The target is an XRE family transcriptional regulator from Lactobacillaceae, and the binder is a minibinder of 66 residues.

Target sequence: MESDLQKQLSALSMYERAILMFCLRAYFSSGNYTNKLPLGEMLPDVAAIFDVNPSVNVFIKLSELQMGTSADPQTSVNVFDAMTYDKGQRQLVTVLNKQADLKTLLKIVDH

Starting binder sequence: SNYILTKKQRDKIKTKFDRVVENIKDDPDITDDDRADALKQLIQLVLGDNNIPEDELISMQKQVLQ

Predicted structure:
């Protein structure tokens, strides 16, 4: 039987999974593990890479994705922090939740 | 033609909007226009539609905030 995380990941489209992978790789590439992700601007770039039509629905489903923390796999937290508004970008943005076990998530999504 | 949001849609949008407002409450550079812009973008995200005409977006903002 699949874990709750694996069930959530199986429900993601190829495009939603690609967005998640892009966010995780950007996060781990940063020196501070902080990444404000502009929800409206990222979609066309990722869609072009994966040859799919862009959709704004991906961030709603991803905003509900939950997993265990690095410190306690039984504590469920959102993978993405709460959405906020970034004045400089004039866009809703999100940030990956440092409490979530993001390294394990990347290994699962990367396969 | 104006699209009427269901109660479920309005509640979902309002709940997410209230969290955005809480996250920006201490930023002195955020204006009422910025909050309105955030709500428009949130409606587009929840409905999955970037092509909503401006007059319908304004109507939906009012529906959410009433």
């Amino acid at each position: 039987m699949e874990s709750d995380l694996q069930k959530q990941l199986s429900a993601l489209s190829m495009y939603e999974r690609a967005i998640l992978m892009f966010c995780l790789r950007a996060y781990f590439s940063s020196g501070n593990y902080t990444n404000k992700l502009p929800l409206g601007e990222m979609l066309p770039d990722v869609a072009a890479i994966f040859d799919v039509n862009p959709s704004v629905n991906v961030f709603i489903k991803l905003s509900e994705l939950q997993m265990g923390t690095s410190a306690d796999p039984q504590t469920s937290v959102n993978v993405f922090d709460a959405m906020t508004y970034d004045k400089g970008q004039r866009q809703l943005v999100t940030v990956l939740n440092k409490q979530a076990d993001l390294k394990t998530l990347l290994k699962i999504v990367d396969h | 033609s104006n699209y009427i949001l269901t109660k479920k849609q309005r509640d979902k949008i309002k709940t997410k909007f209230d969290r955005v407002v809480e996250n920006i409450k201490d930023d002195p550079d955020i204006t009422d226009d910025d909050r309105a812009d955030a709500l428009k973008q949130l409606i587009q995200l929840v409905l999955g539609d970037n092509n909503i005409p401006e007059d319908e977006l304004i109507s939906m903002q009012k529906q959410v905030l009433q």

Nothing in this account was measured at the bench: the structures and the effects of every mutation alike are computed predictions.

The first variant carried p.Gln44Glu, in the second helix of the binder. In the parent sequence, Gln44 made only a slight contact with Val56 of the target. The variant was expected to be a weaker binder than the parent sequence, which was therefore kept. The model did not settle on a reliable placement for it, so no contacts of Glu44 could be read. One possible reason is that a negative charge was poorly suited to a position beside a nonpolar valine.

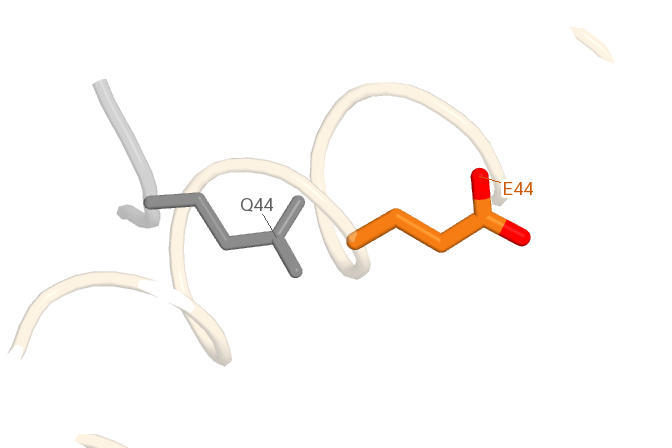
Close-up of p.Gln44Glu, with the old side chain in gray and the new one in orange; target residues would be blue, but none is close enough to be drawn. In every panel, a dashed line is a polar contact in that particular model; the description keeps to bonds found in a majority of the models.

The next variant combined p.Asp29Glu/p.Asp37Arg. Asp29, in the loop between the first two helices, hydrogen-bonded through its own backbone to the target's Lys87. Asp37, in helix 2, hydrogen-bonded to the target's Tyr85 and packed against it. By the score the variant was inferior, and the parent sequence stayed in place. Its predicted placement was again too uncertain for contacts to be assigned. Arg37 would have brought a positive charge towards a region containing Lys87 and Arg90, a likely source of repulsion, although the effects of the two mutations could not be separated.

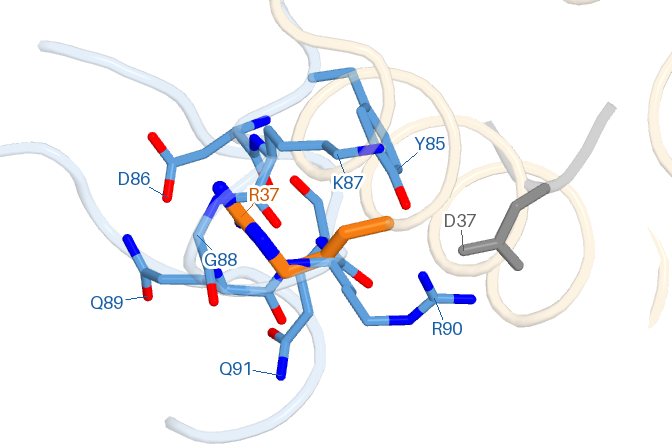
Close-up of p.Asp37Arg, with Tyr85, Lys87 and Arg90 among the target residues drawn.

In p.Lys16Ser, a long, charged side chain in helix 1 was replaced by a short, neutral one. Lys16 had packed against the target's Ile60. The variant scored above the parent sequence and replaced it. Ser16 made only light contact with the target's Val56 and Met83, so the gain did not come from a larger contact. More probably, the lysine's charge had been a poor match for these nonpolar neighbors.

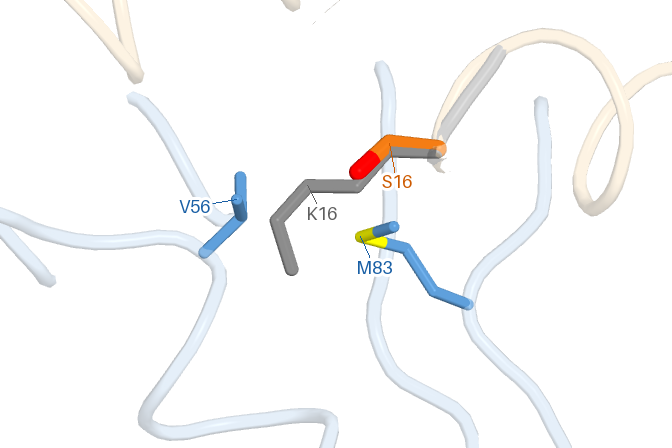
Close-up of p.Lys16Ser, with the target's Val56 and Met83.

The variant p.Asp37Glu returned to helix 2, now in the Ser16 background. Asp37 still hydrogen-bonded to the target's Tyr85 and packed on it; glutamate keeps the negative charge but is one carbon longer. The score was practically unchanged, and the parent sequence was retained. Glu37 still packed on Tyr85 but lost the hydrogen bond. Preserving the charge and the packing may have been enough to offset that loss.

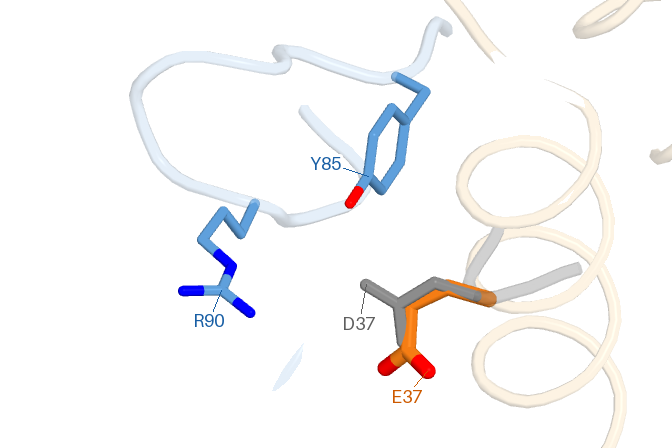
Close-up of p.Asp37Glu, with the target's Tyr85 and Arg90.

Next came p.Ile24Arg, in helix 1. In the parent sequence, Ile24 lightly touched the target's Thr84 and Tyr85. The variant was predicted to bind less strongly, and it was not carried forward. This happened even though the side chain of Arg24 formed a new hydrogen bond to the backbone of Tyr85. The nonpolar character of isoleucine probably suited this spot better than a long, charged side chain, and one added hydrogen bond did not make up the difference.

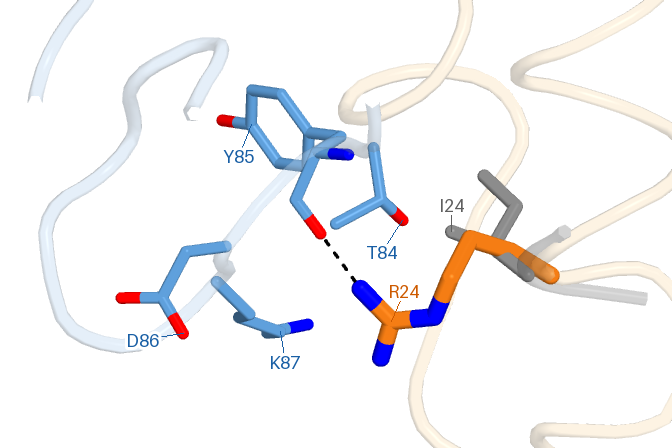
Close-up of p.Ile24Arg, with Thr84, Tyr85, Asp86 and Lys87 of the target.

Two mutations near the start of helix 1 were then joined in p.Lys12Asp/p.Lys14Arg. Lys12 packed on the target's Asn57, whereas Lys14 had no lasting contact with the target. This variant was superior by the score and became the new parent sequence. Asp12 packed on Asn57 just as the lysine had, and Arg14 remained without a steady contact. These contacts do not explain the improvement, and neither mutation can be given the credit.

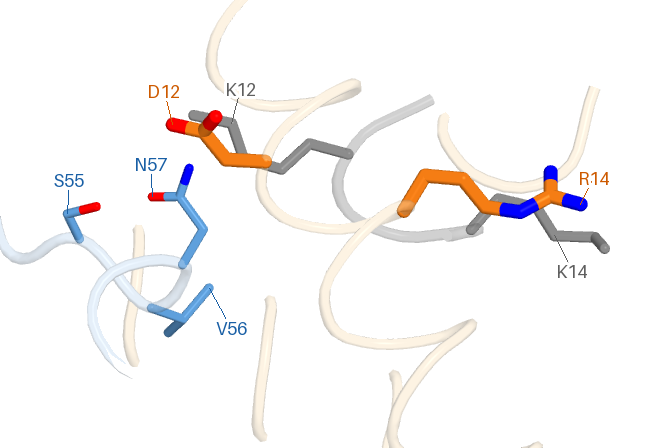
Close-up of p.Lys12Asp/p.Lys14Arg, with the target's Ser55, Val56 and Asn57.

The variant p.Thr31Ser/p.Ala36Thr altered the loop after helix 1 and a position in helix 2. Thr31 grazed the target's Lys87, and Ala36 had no steady contact with the target. The variant scored far below the parent sequence, which was kept. No dependable placement was obtained. Both changes were small and lay at positions with little or no contact, so the interface offers no explanation for so large a drop.

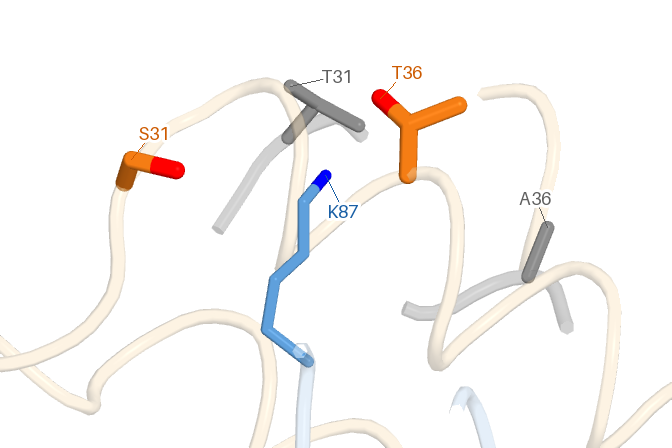
Close-up of p.Thr31Ser/p.Ala36Thr, with the target's Lys87.

In p.Ile30Leu/p.Leu45Val, two nonpolar residues were exchanged for other nonpolar residues. Ile30, in the loop, packed on the target's Lys87; Leu45, in helix 2, packed on its Leu39 and Val56. The variant was expected to be a much weaker binder, and the parent sequence stood. Leu30 reached both Tyr85 and Lys87, but Val45 kept only Val56. The binder also shifted on the target: Ser16 gained packing on Ile60, while Val20 lost Thr84 and Leu92. The shorter valine may have filled the space near Leu39 less well, though the pair was not tested apart.

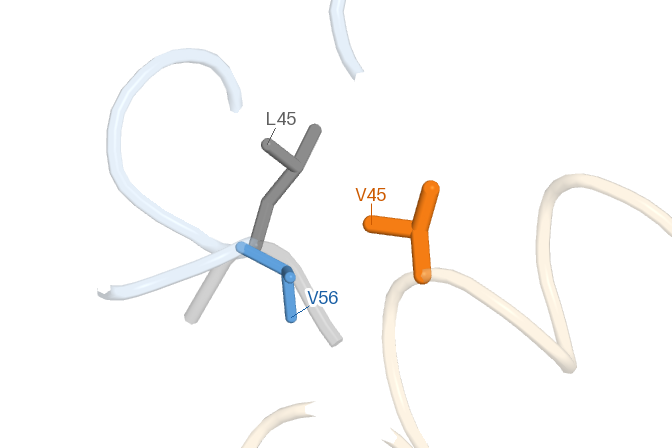
Close-up of p.Leu45Val, with the target's Val56.

The loop was changed again in p.Ile30Val/p.Asp34Ala. Ile30 packed on the target's Lys87, and Asp34, in helix 2, packed on Tyr85 and Lys87 and formed a salt bridge with that lysine. By the score this variant was far inferior, and it was set aside. Val30 had no steady contact, and Ala34 packed only on Tyr85. New packing of Asp29 on Lys87 and of Leu45 on Leu43 did not compensate. Loss of the charge pairing with Lys87 is a plausible contributor, alongside the loss at position 30.

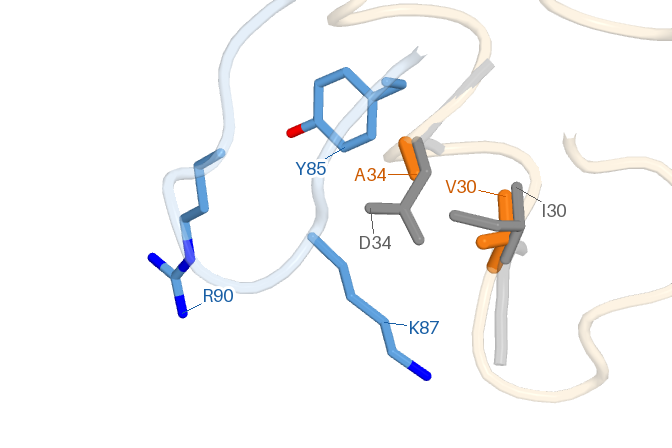
Close-up of p.Ile30Val/p.Asp34Ala, with Tyr85, Lys87 and Arg90 of the target.

The same aspartate was replaced in p.Asp29Glu/p.Asp34Pro. Asp29 now touched the target's Lys87 only lightly, while Asp34 still packed on Tyr85 and Lys87 and held its salt bridge. The variant fell far below the parent sequence, which remained unchanged. The model gave no trustworthy placement. Proline cannot form the salt bridge and tends to disrupt helices, so it is the likelier cause, but Glu29 was present too.

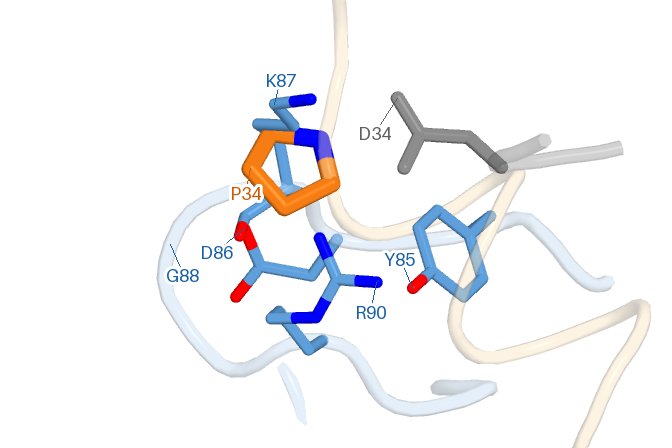
Close-up of p.Asp34Pro, with the target's Tyr85, Lys87 and Arg90 among the residues drawn.

The variant p.Asp12Lys/p.Val46Phe restored the original lysine in helix 1 and enlarged a side chain in helix 2. Asp12 packed on the target's Asn57, and Val46 lightly touched Pro54 and Val56. A far weaker binder was predicted, so the parent sequence was kept. Lys12 packed on Ile60 and formed a salt bridge with Glu64, Phe46 packed on Val56, and Asp49 gained hydrogen bonds to Ser55 and to the backbone of Val56. The binder had shifted, however, and Arg19 lost Ile60 while Val20 lost Thr84 and Leu92. The bulk of phenylalanine may have helped to displace it.

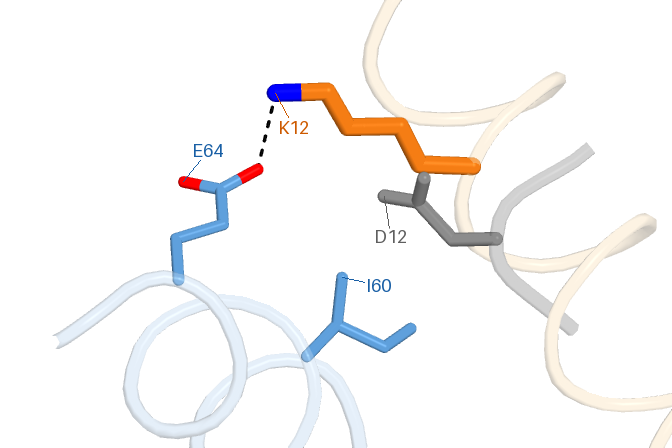
Close-up of p.Asp12Lys, with the target's Ile60 and Glu64.

Two polar residues of helix 2 were shortened in p.Asp37Ala/p.Gln41Ser. Asp37 hydrogen-bonded to the target's Tyr85 and packed on it. The side chain of Gln41 hydrogen-bonded to the backbone of Arg90 and Leu92, and also packed on Gln91 and Leu92. The score dropped steeply, and the parent sequence was not replaced. No contacts could be assigned with confidence. Serine is probably too short to replace the glutamine's contacts, but the share of each mutation is unknown.

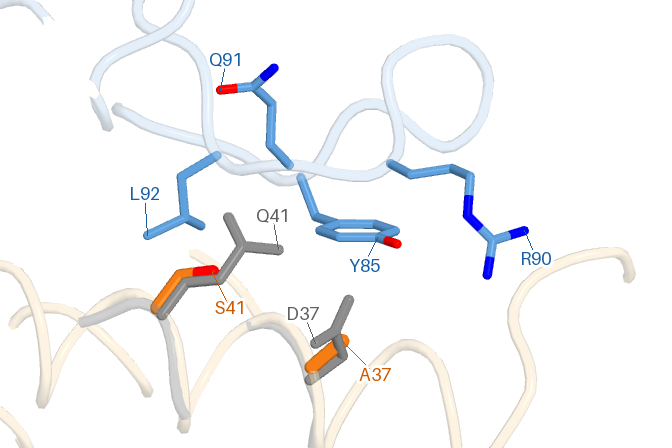
Close-up of p.Asp37Ala/p.Gln41Ser, with the target's Tyr85, Arg90, Gln91 and Leu92.

Charge was conserved at both positions in p.Arg19Lys/p.Asp34Glu. Arg19, in helix 1, packed on the target's Ile60; Asp34 packed on Tyr85 and Lys87 and formed the salt bridge with Lys87. The variant was nevertheless far inferior by the score, and the parent sequence was retained. Lys19 and Glu34 kept all of these contacts. Elsewhere the binder shifted: Val20 lost Thr84 and Leu92, and Asn23 lost its hydrogen bond to the backbone of Met83, while Ser16, Ile24 and Asp49 gained packing. The changed side-chain lengths may have contributed to the shift, but the local contacts do not account for the result.

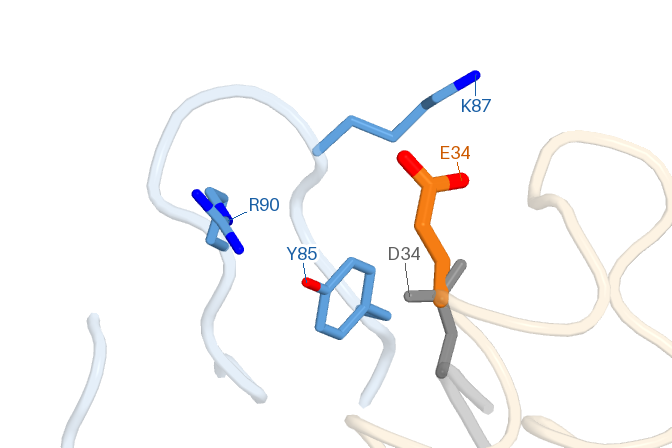
Close-up of p.Asp34Glu, with Tyr85, Lys87 and Arg90 of the target.

Helix 1 was altered twice in p.Lys8Glu/p.Ile24Leu. Lys8 had no steady contact with the target, and Ile24 lightly touched Thr84 and Tyr85. This variant scored above the parent sequence and took its place. Leu24 packed on Tyr85, and Glu8 still touched nothing steadily. Further along the helix, the side chain of Asp12 gained hydrogen bonds to the backbone of Val56 and Asn57, and Arg19 gained one to Ser63. Leucine's nonpolar side chain probably suited the face of Tyr85, but a contribution from Glu8 cannot be excluded.

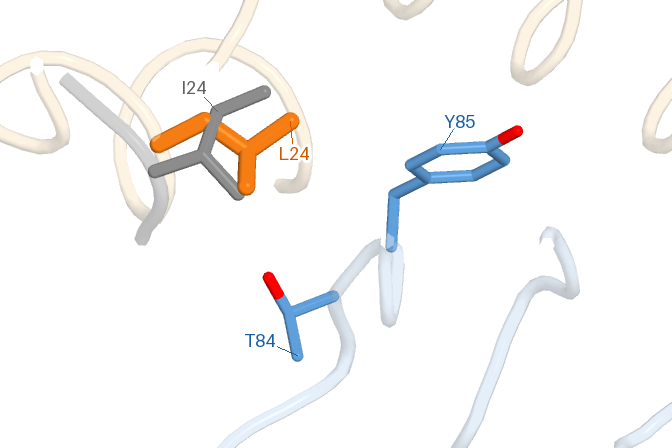
Close-up of p.Ile24Leu, with the target's Thr84 and Tyr85.

A single mutation, p.Leu42Val, was made in helix 2. Leu42 packed on both Val56 and Leu92 of the target. The variant was expected to be a much weaker binder, and the parent sequence was kept. Val42 held on to Leu92 but lost Val56. Asp12 also lost its contacts with Val56 and Asn57, and a new hydrogen bond from Asn50 to the backbone of Gly40 did not make up for this. The smaller side chain probably left the nonpolar contact incomplete.

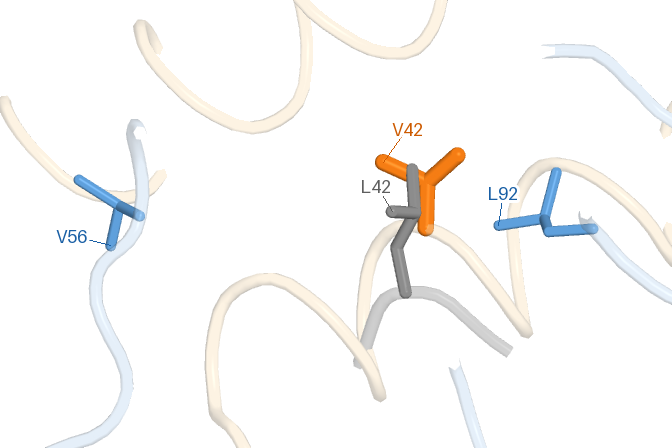
Close-up of p.Leu42Val, with the target's Val56 and Leu92.

In p.Phe17Tyr/p.Ile58Glu, the positions changed were in helix 1 and helix 3. Neither Phe17 nor Ile58 had a steady contact with the target. The score stayed about level, and the parent sequence was not replaced. Tyr17 and Glu58 likewise made no steady contact, which fits the lack of a clear effect.

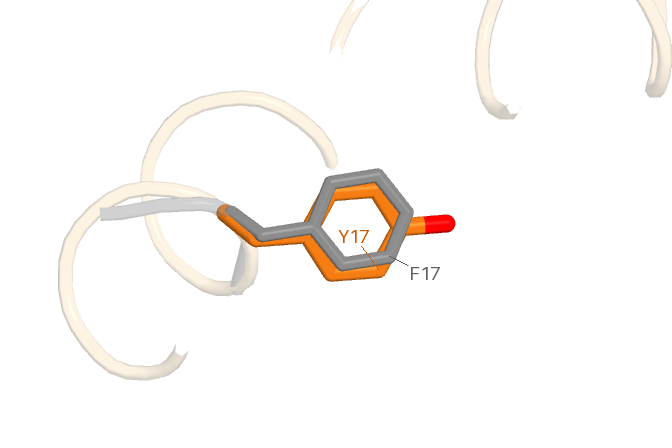
Close-up of p.Phe17Tyr, with no target residue close enough to be drawn.

The variant p.Asp37Ser/p.Leu42Ala shortened two side chains in helix 2. Asp37 hydrogen-bonded to and packed on the target's Tyr85, and Leu42 packed on Val56 and Leu92. It scored far below the parent sequence and was not adopted. Ser37 kept both contacts with Tyr85, whereas Ala42 only brushed Leu92. Leu24 lost Tyr85, and Asp12 exchanged its backbone hydrogen bonds for one to the side chain of Asn57. The small alanine is the likelier cause, since p.Leu42Val alone had also brought a large loss.

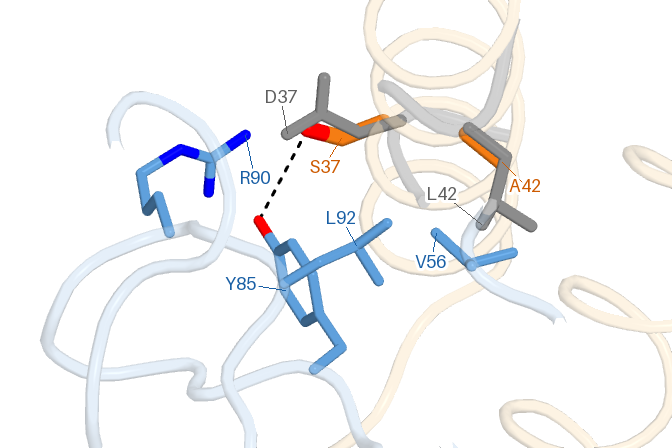
Close-up of p.Asp37Ser/p.Leu42Ala, with the target's Val56, Tyr85, Arg90 and Leu92.

Polarity was reversed at two positions in p.Asp12Leu/p.Leu45Glu. Asp12 packed on the target's Ser55 and Asn57 and hydrogen-bonded to the backbone of Val56 and Asn57; Leu45 packed on Leu39, Leu43 and Val56. By the score the variant was far inferior, and the parent sequence stood. Leu12 packed on Val56 and Asn57 without the hydrogen bonds. Glu45 gained one to the backbone of Gly40 but lost Val56, and Arg19 lost Ser63 and Met83. A charged group among nonpolar residues was probably unfavorable at position 45, though the loss of Asp12 may have mattered as much.

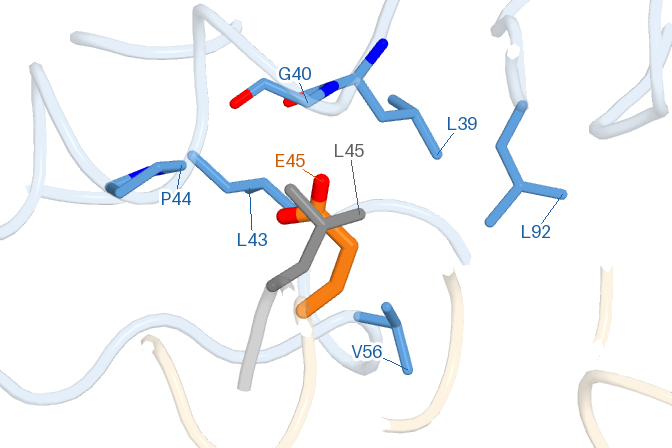
Close-up of p.Leu45Glu, with Leu39, Gly40, Leu43 and Val56 among the target residues drawn.

The best design overall was the parent sequence established by p.Lys8Glu/p.Ile24Leu, which also carried p.Lys12Asp, p.Lys14Arg and p.Lys16Ser. It scored far above the starting design.

Final binder sequence: SNYILTKEQRDDIRTSFDRVVENLKDDPDITDDDRADALKQLIQLVLGDNNIPEDELISMQKQVLQ

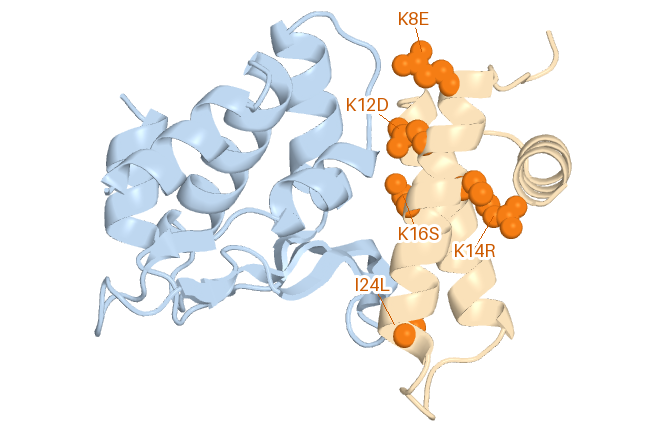
The whole final complex, with the target in pale blue, the binder in pale orange and the side chains that differ from the start as orange spheres.

Taken together, the predictions favor a binder whose first two helices present a nonpolar core edged with well-placed polar groups. The clearest requirement was at position 42, where leucine spanned the target's Val56 and Leu92 and even valine alone was costly. Leucine also appeared to suit position 45, near Leu39, Leu43 and Val56, although both replacements there were tested alongside other mutations. At position 24, a nonpolar side chain facing Tyr85 was favored over arginine; leucine did well, but only together with p.Lys8Glu. Position 16 favored a small, neutral serine over lysine.

Among the polar positions, aspartate at 34 matched the target's Lys87. All three replacements there accompanied large losses, always with a second mutation present, and glutamate did so despite keeping the salt bridge. Aspartate at 12 suited the exposed backbone of Val56 and Asn57, again on evidence from paired mutations only. Gln41 linked the binder to the backbone of Arg90 and Leu92, but it was changed only together with Asp37. Position 37 was more tolerant: glutamate there was nearly neutral, and serine kept the contacts with Tyr85.

The predictions advise against shortening Leu42, placing arginine at position 24 or glutamate at position 44, and, with less certainty, placing arginine at 37, proline at 34 or a bulky ring at 46. New contacts alone were a poor guide, since several variants gained them and still scored far lower. Positions away from the target were not automatically safe either: p.Phe17Tyr/p.Ile58Glu changed little, but p.Thr31Ser/p.Ala36Thr was predicted to be very harmful.